# Designing a nanobody against a ribonuclease P protein

A surface that mixes positive charge with exposed hydrocarbon poses a chemical problem: a binder must accommodate lysines and arginines, which are costly to strip of water, while covering the nonpolar side chains between them. The ribonuclease P protein component from Spirochaetaceae presents such a surface. All structures and outcomes here are computed rather than measured, so the predicted effects on binding may be mistaken.

Target sequence: MKENLTKNERLGKKSDLNRIFANGNTSKCYGAKILFLKSSLTYSRFAITIVRKFGNAVERNYTKRIFREFFRKQKFSIKESYDIVFVVYPGDFSYQNRLEQFNLLIKRANLVKSH

Starting nanobody: QVQLQESGGGLVQAGGSLRLSCAASGRNTENLVIGWFRQAPGKEREFVAAIDLILGSTKYVDSVKGRFTISRDNSKNTVYLEMNSLKPEDTAVYYCGAKYDIDDGPVTEDSISYWGQGTQVTVSS

In silico complex, binder last:
């Protein structure tokens, strides 16, 4: 089974993102937060947003890439049928710090499958 | 949904000052970019200034730089536009507009998702 993100698993439409920000449930930790909303799809969708003036283009693209990798590697352990958005804030955070943020937020949002 | 309430407009003499306020309510208001736009009679609505509420980053149209200051008070979910050295050409209806900070796109009239009702600023000579 591939751990790839397909086009269908990415939240790209601005209208979807606005709806999740306006209506979604929120949990946060130092350096990031998660927004999530139950959907009618049989799979979960994912996006990363980065606040304005977060570093340069290289830093922003790297941050988006590692969060996509975290989701891709764990998606079969994450509940289906949710629209999920990570909001990432600037700071002196290592790769391991960002992984810990991801895992903590998924847990706080109660998005880990029970079994 | 996000709701925006402007206040602080009025009549002022040229060279004078006014402070506009925009109070935001709704979900995740800390993730908004809030801007001021203005529309003079017979003209299109134009960008004036914007601020993001998380980092406080600001942007201004060139014609107001050095005269207008945008600021925030996150404890009140409120954005201010301090307008100094006002000129008759600053006369307009001033609108507060907001969007969620979901991409790096510019803050333009077309990018705004939520609008206030507007407040009139009149600068007499």
């Amino acid at each position: 089974m591939k751990e790839n993100l397909t086009k269908n698993e990415r939240l790209g439409k601005k209208s979807d993102l606005n709806r999740i920000f306006a209506n979604g449930n929120t949990s946060k930790c130092y350096g990031a937060k998660i927004l999530f909303l139950k959907s009618s799809l049989t799979y979960s969708r994912f996006a990363i947003t980065i606040v304005r003036k977060f570093g340069n283009a290289v830093e922003r693209n790297y941050t988006k890439r590692i969060f996509r990798e975290f989701f891709r590697k764990q998606k079969f352990s994450i509940k289906e049928s949710y629209d999920i958005v990570f909001v990432v804030y600037p700071g002196d955070f290592s790769y391991q710090n960002r992984l810990e943020q991801f895992n903590l937020l998924i847990k706080r949002a109660n998005l880990v499958k029970s079994h | 949904q996000v709701q925006l309430q402007e206040s602080g407009g009025g009549l002022v003499q040229a060279g004078g000052s006014l402070r506009l306020s925009c109070a935001a309510s709704g979900r995740n208001t800390e993730n908004l970019v809030i801007g001021w736009f203005r529309q003079a009679p017979g003209k299109e609505r134009e960008f004036v200034a914007a601020i993001d509420l998380i980092l406080g980053s600001t942007k201004y149209v060139d014609s107001v730089k050095g005269r207008f200051t945008i600021s925030r008070d996150n404890s009140k979910n409120t954005v201010y536009l301090e307008m100094n050295s006002l000129k008759p050409e600053d006369t307009a209806v001033y609108y507060c507009g907001a969007k969620y900070d979901i991409d790096d796109g510019p803050v333009t009239e077309d990018s705004i998702s939520y609008w206030g009702q507007g407040t009139q600023v009149t600068v007499s000579s």

Numbering is sequential along each chain, not by an antibody scheme. The binder's CDR1 meets the target around Phe21 and Lys33, CDR2 lies against Val51 and Lys53, and CDR3 reaches from Leu17 to Arg60. Each design is built from and compared with the best so far, called the reference.

## 1. Ile102 to Asp

Changing Ile102 to Asp in CDR3 likely gives a far poorer binder than the starting reference. Isoleucine packs against Leu17 and Phe21 on a target helix, whereas the variant has no reliable placement. Burying a carboxylate against these nonpolar residues is probably too costly.

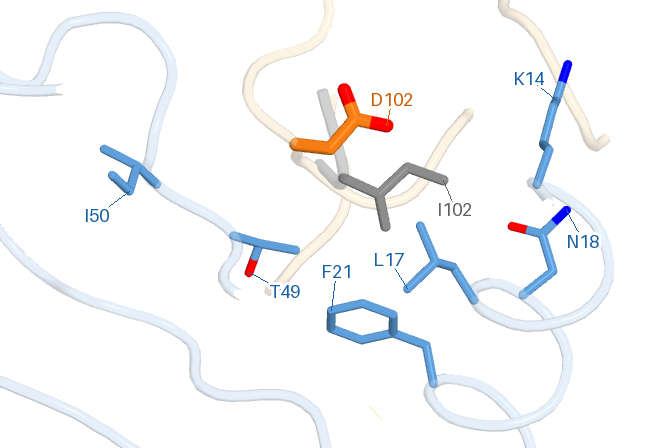
Ile102 to Asp near target Leu17 and Phe21, with the old side chain gray, the new one orange and target residues blue. Dashes in these pictures mark polar contacts in a single prediction; the text goes by what most predictions agree on, which may be fewer bonds.

## 2. Pro106 to Asp

For Pro106 to Asp in CDR3, the predicted consequence is a gain in binding. Neither residue touches the target consistently, but binder Asp103 acquires a salt bridge with target Lys14. Added loop flexibility or negative charge may help indirectly. This design becomes the reference.

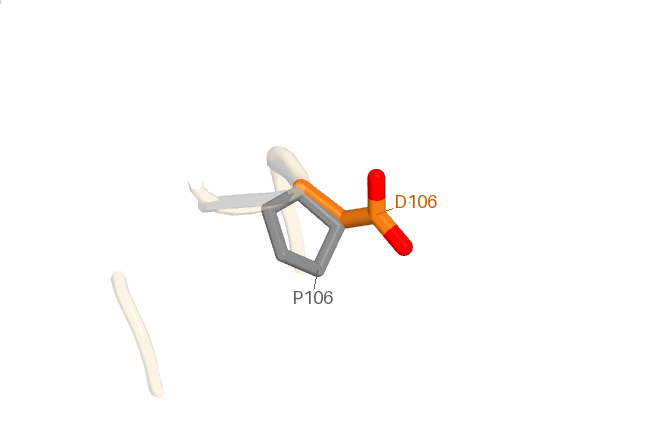
Pro106 to Asp, with no target residue near enough to be drawn.

## 3. Asp103 to Ser

The Asp103 to Ser variant, also in CDR3, is predicted to be much the weaker binder. Serine cannot form the salt bridge with target Lys14, and the complex has no dependable arrangement, suggesting that the acid helps position the loop.

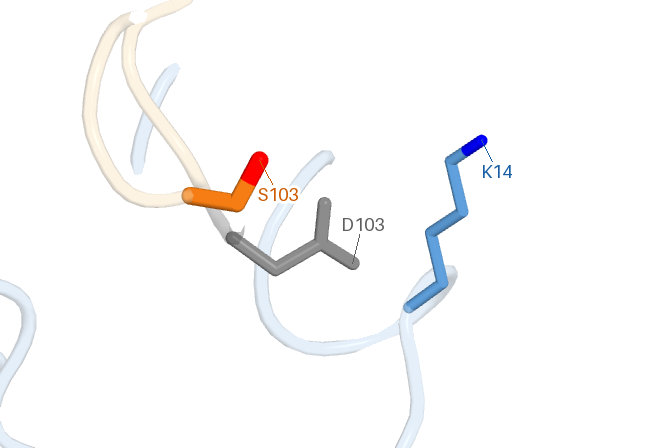
Asp103 to Ser beside target Lys14.

## 4. Asp104 to Gly

Asp104 to Gly in CDR3 is computed to be unfavorable. A salt bridge with target Arg60 gives way to a glancing contact with target Arg52, which loses its packing with binder Val33 and its salt bridge with Asp101. New CDR1 hydrogen bonds do not compensate. Lost charge, a looser backbone or both could be responsible.

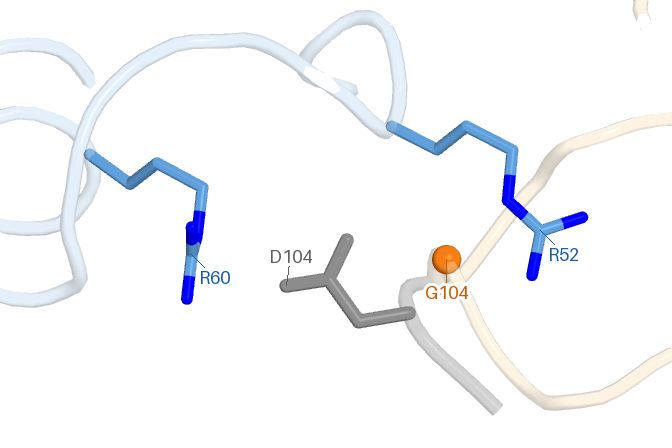
Asp104 to Gly near target Arg52 and Arg60.

## 5. Tyr100 to Trp

Changing Tyr100 to Trp in CDR3 likely improves on the reference. Tryptophan keeps the packing on target Phe21 and Ala22 and extends to Asn18, which binder Ile102 relinquishes. Binder Arg27 also gains a hydrogen bond to target Asn25. The larger ring plausibly covers the helix better, and this design becomes the reference.

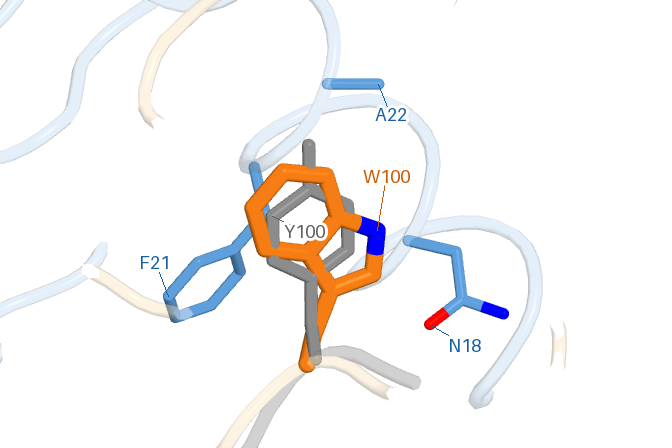
Tyr100 to Trp against target Asn18, Phe21 and Ala22.

## 6. Val107 to Pro

Val107 to Pro in CDR3 makes little difference to predicted binding. Valine packs on target Phe54, while proline only grazes target Arg52. Binder Asp106 gains a salt bridge to that arginine and Lys99 no longer crowds its charge, but Arg27 and Asp103 lose hydrogen bonds. These changes may cancel, and valine stays.

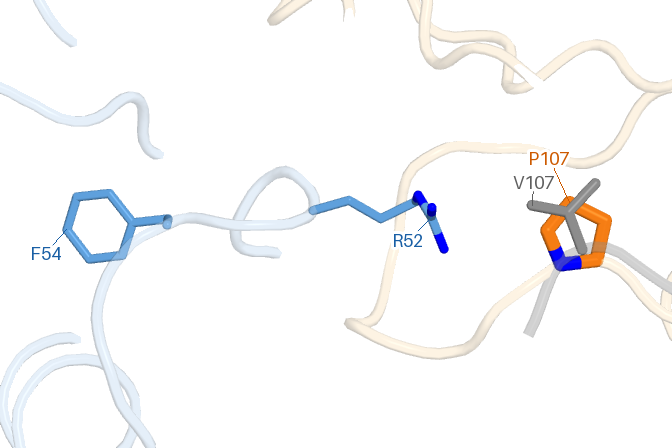
Val107 to Pro near target Arg52 and Phe54.

## 7. Asn28 to Tyr

The Asn28 to Tyr variant in CDR1 is expected to bind more weakly. Asparagine hydrogen-bonds to the target backbone at Phe21 and Gly24. Tyrosine instead packs on Phe21 and Leu35, and the binder docks differently. A compact amide apparently suits this backbone better than a bulky ring.

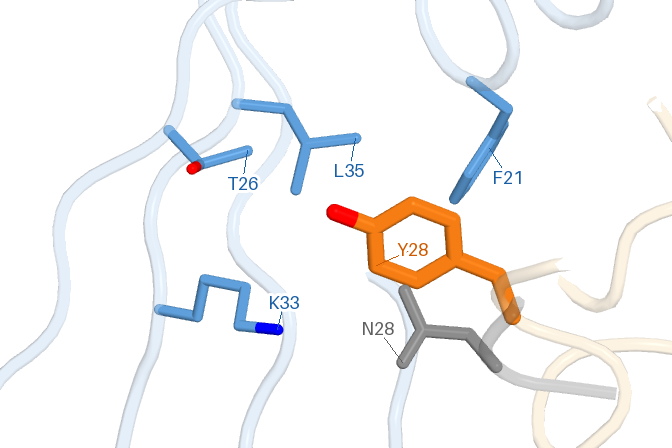
Asn28 to Tyr near target Phe21, Thr26, Lys33 and Leu35, with the old binder laid onto the new pose.

## 8. Asp52 to Arg

Asp52 to Arg in CDR2 is strongly unfavorable in the model. The binder's aspartate rests against the target's Arg52, and the variant finds no convincing pose. Repulsion between arginines may contribute in this setting, although no contacts are available to confirm it.

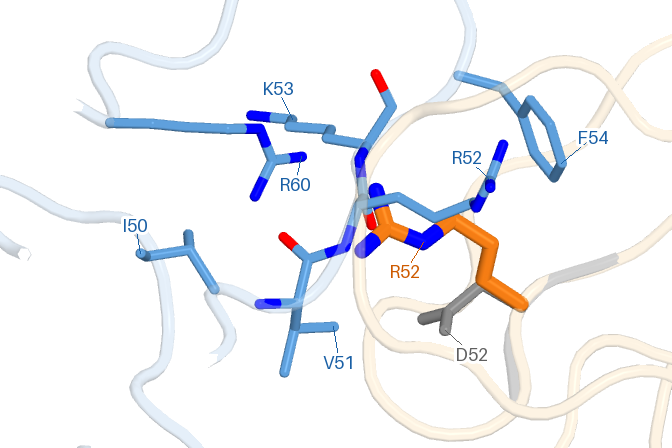
Binder Asp52 to Arg near target Arg52 and Phe54, with the variant laid onto the earlier design's pose.

## 9. Gly105 to Tyr

Changing Gly105 to Tyr in CDR3 likely yields a much poorer binder. Glycine's backbone hydrogen bond to target Arg52 is replaced by packing. Binder Asp103 loses its own backbone bond to that arginine, Asp104 its salt bridge with target Arg60, and Arg27 its bond to target Asn25. The loop probably needs glycine's small size or conformational freedom.

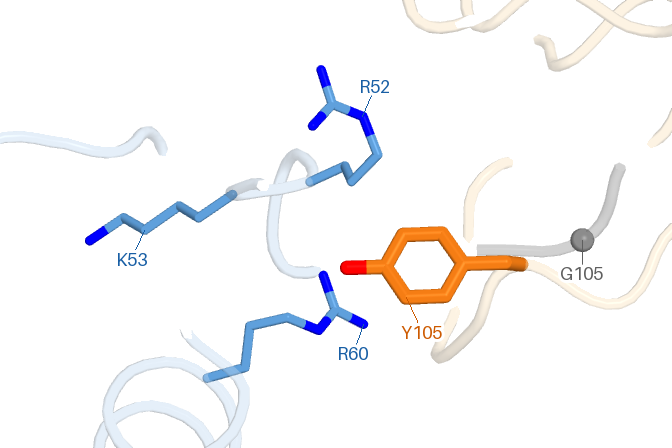
Gly105 to Tyr near target Arg52, Lys53 and Arg60.

## 10. Ile102 to Gln

For Ile102 to Gln, the computed result is a loss of affinity. The side chain leaves target Leu17 and Phe21 for Thr49. Binder Asp103 finds new partners in target Ile50 and Lys64, while CDR3 loses bonds to target Arg52 and Arg60. Even an uncharged polar group seems ill suited to this hydrophobic patch.

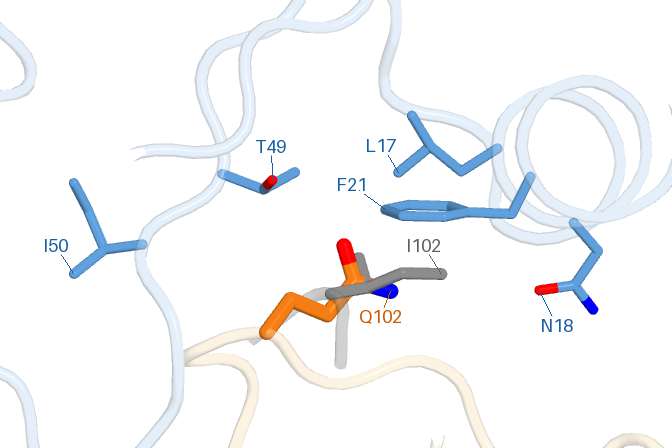
Ile102 to Gln near target Leu17, Phe21 and Thr49.

## 11. Asp103 to Arg

The Asp103 to Arg variant is predicted to bind far more weakly. In the current reference, the aspartate's backbone hydrogen-bonds to target Arg52. Arginine merely brushes that residue, Gly12 and Leu17, and binder Arg27 loses its bond to target Asn25. Together with the serine result, this suggests a preference for an acid amid the target's positive charges.

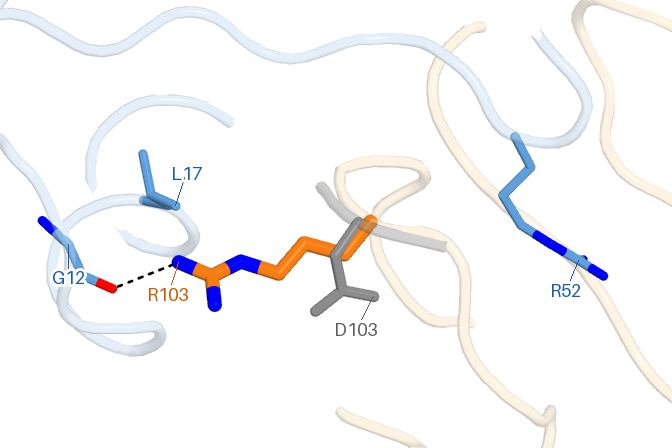
Asp103 to Arg near target Gly12, Leu17 and Arg52.

## 12. Glu30 to Asp, Asp52 to Arg, Ile102 to Phe and Ser113 to Thr

Together, Glu30 to Asp, Asp52 to Arg, Ile102 to Phe and Ser113 to Thr are computed to be favorable. In CDR1, Asp30 preserves the salt bridge with target Lys33. In CDR3, Phe102 keeps target Leu17 and Phe21 and adds Lys14, Asn18 and Thr49, while Thr113, like serine, scarcely reaches Asn18.

In CDR2, binder Arg52 packs on target Phe54 and hydrogen-bonds to the backbone of target Arg52, despite their like charges. Around that target arginine, binder Leu55 gains packing and Asp104 a salt bridge, while Asp101 loses a hydrogen bond and Lys99 is no longer close.

Since Asp52 to Arg alone fares very poorly, its effect appears to depend on context. No single edit can be credited, and all four enter the reference.

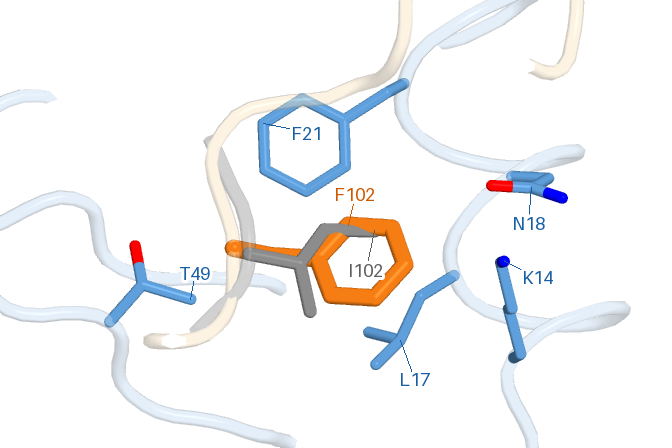
Ile102 to Phe among target Lys14, Leu17, Asn18, Phe21 and Thr49.

## 13. Leu55 to Gly

Changing Leu55 to Gly in CDR2 likely weakens binding greatly. Leucine packs on target Val51 and Arg52, whereas glycine only skims Lys53. Binder Ala50 and Arg52 also release target Phe54, and the latter loses its hydrogen bond to the target backbone. A side chain at 55 seems to brace the whole loop.

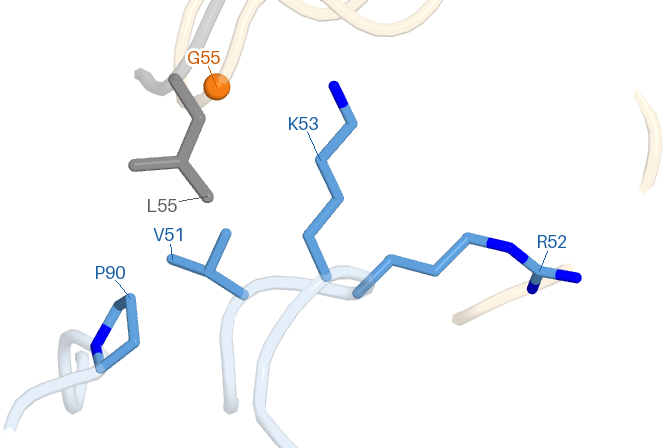
Leu55 to Gly near target Val51, Arg52, Lys53 and Pro90.

## 14. Ser57 to Glu

Ser57 to Glu in CDR2 brings a predicted loss of affinity. Serine packs on target Lys53 and hydrogen-bonds to the backbone of Phe54. Glutamate makes only slight contact with target Arg52 and Lys53, and binder Ala50 and Leu55 lose packing. A close fit apparently matters more here than opposite charge.

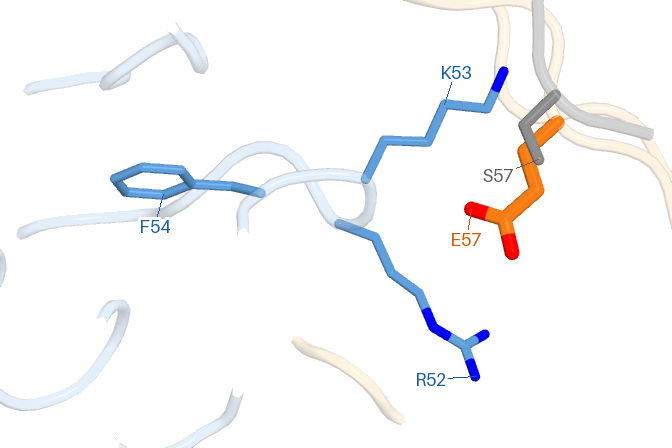
Ser57 to Glu near target Arg52, Lys53 and Phe54.

## 15. Asp104 to Ser

The Asp104 to Ser variant is modelled as neither stronger nor weaker, and the reference stands. The salt bridge with target Arg52 dwindles to a light touch, so it seems dispensable here. The earlier loss with glycine may reflect backbone flexibility or that reference's different pairing, with Arg60.

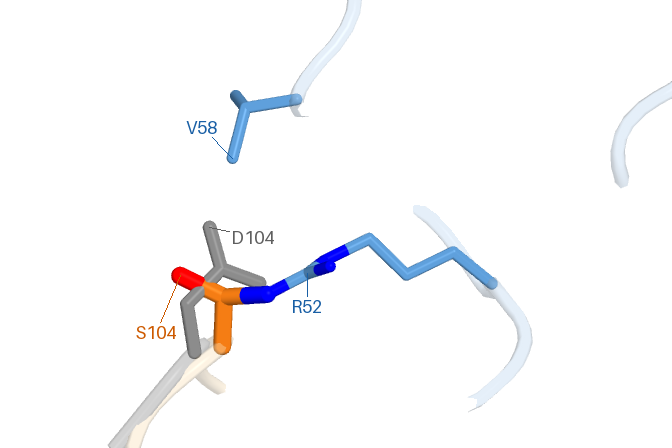
Asp104 to Ser near target Arg52 and Val58.

## 16. Ile51 to Arg, Leu55 to Asn, Phe102 to Met and Thr113 to Arg

Combining Ile51 to Arg, Leu55 to Asn, Phe102 to Met and Thr113 to Arg has no clear effect on predicted binding. In CDR2, position 51 stays marginal to target Phe54, while Asn55 keeps target Val51 and hydrogen-bonds to the backbone of target Arg52. In CDR3, Met102 retains target Leu17, Asn18 and Phe21 but not Lys14 or Thr49, and Arg113 now packs on Asn18.

Binder Asp103 gains contacts with target Thr49 and Lys64, while Asp30 and Asp104 lose their salt bridges. Individual gains and losses could be masking each other, and none of these edits is kept.

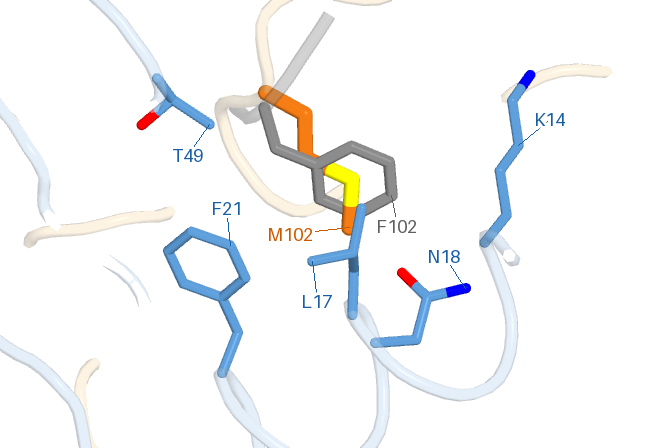
Phe102 to Met among target Lys14, Leu17, Asn18, Phe21 and Thr49.

## What the target asks of a binder

The best design is the twelfth, carrying Asp30, Arg52, Trp100, Phe102, Asp106 and Thr113. It is predicted to bind far better than the starting nanobody, with a confidently modelled interface.

Final sequence: QVQLQESGGGLVQAGGSLRLSCAASGRNTDNLVIGWFRQAPGKEREFVAAIRLILGSTKYVDSVKGRFTISRDNSKNTVYLEMNSLKPEDTAVYYCGAKWDFDDGDVTEDSITYWGQGTQVTVSS

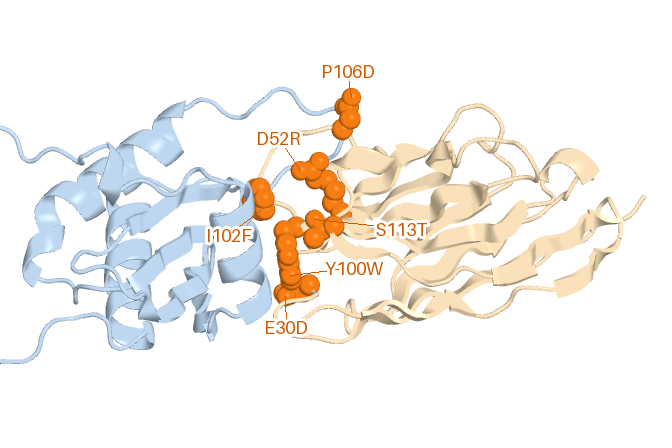
The final complex, with the target pale blue, the binder pale orange and side chains that differ from the start as orange spheres.

The predictions favor covering the target helix around Leu17 and Phe21 with tryptophan at binder position 100 and a hydrophobic residue at 102. In CDR1, they favor a compact hydrogen-bonding amide at 28, flanked in the best design by Arg27 along the target backbone and Asp30 at target Lys33.

Against the target loop from Val51 to Phe54, they favor a substantial side chain at binder position 55 and a small hydroxyl at 57. Binder Arg52 is supported only alongside its companion edits. Within CDR3, they favor aspartate at 103 and 106 and glycine at 105, while 104 and 107 tolerate some change.

The substitutions to avoid, on these predictions, are polar groups at 102, bulky rings at 28 or 105, serine or arginine at 103, glycine at 55 or 104, and glutamate at 57. Negative charge appears useful against this basic target only where it leaves close packing and backbone hydrogen bonds intact.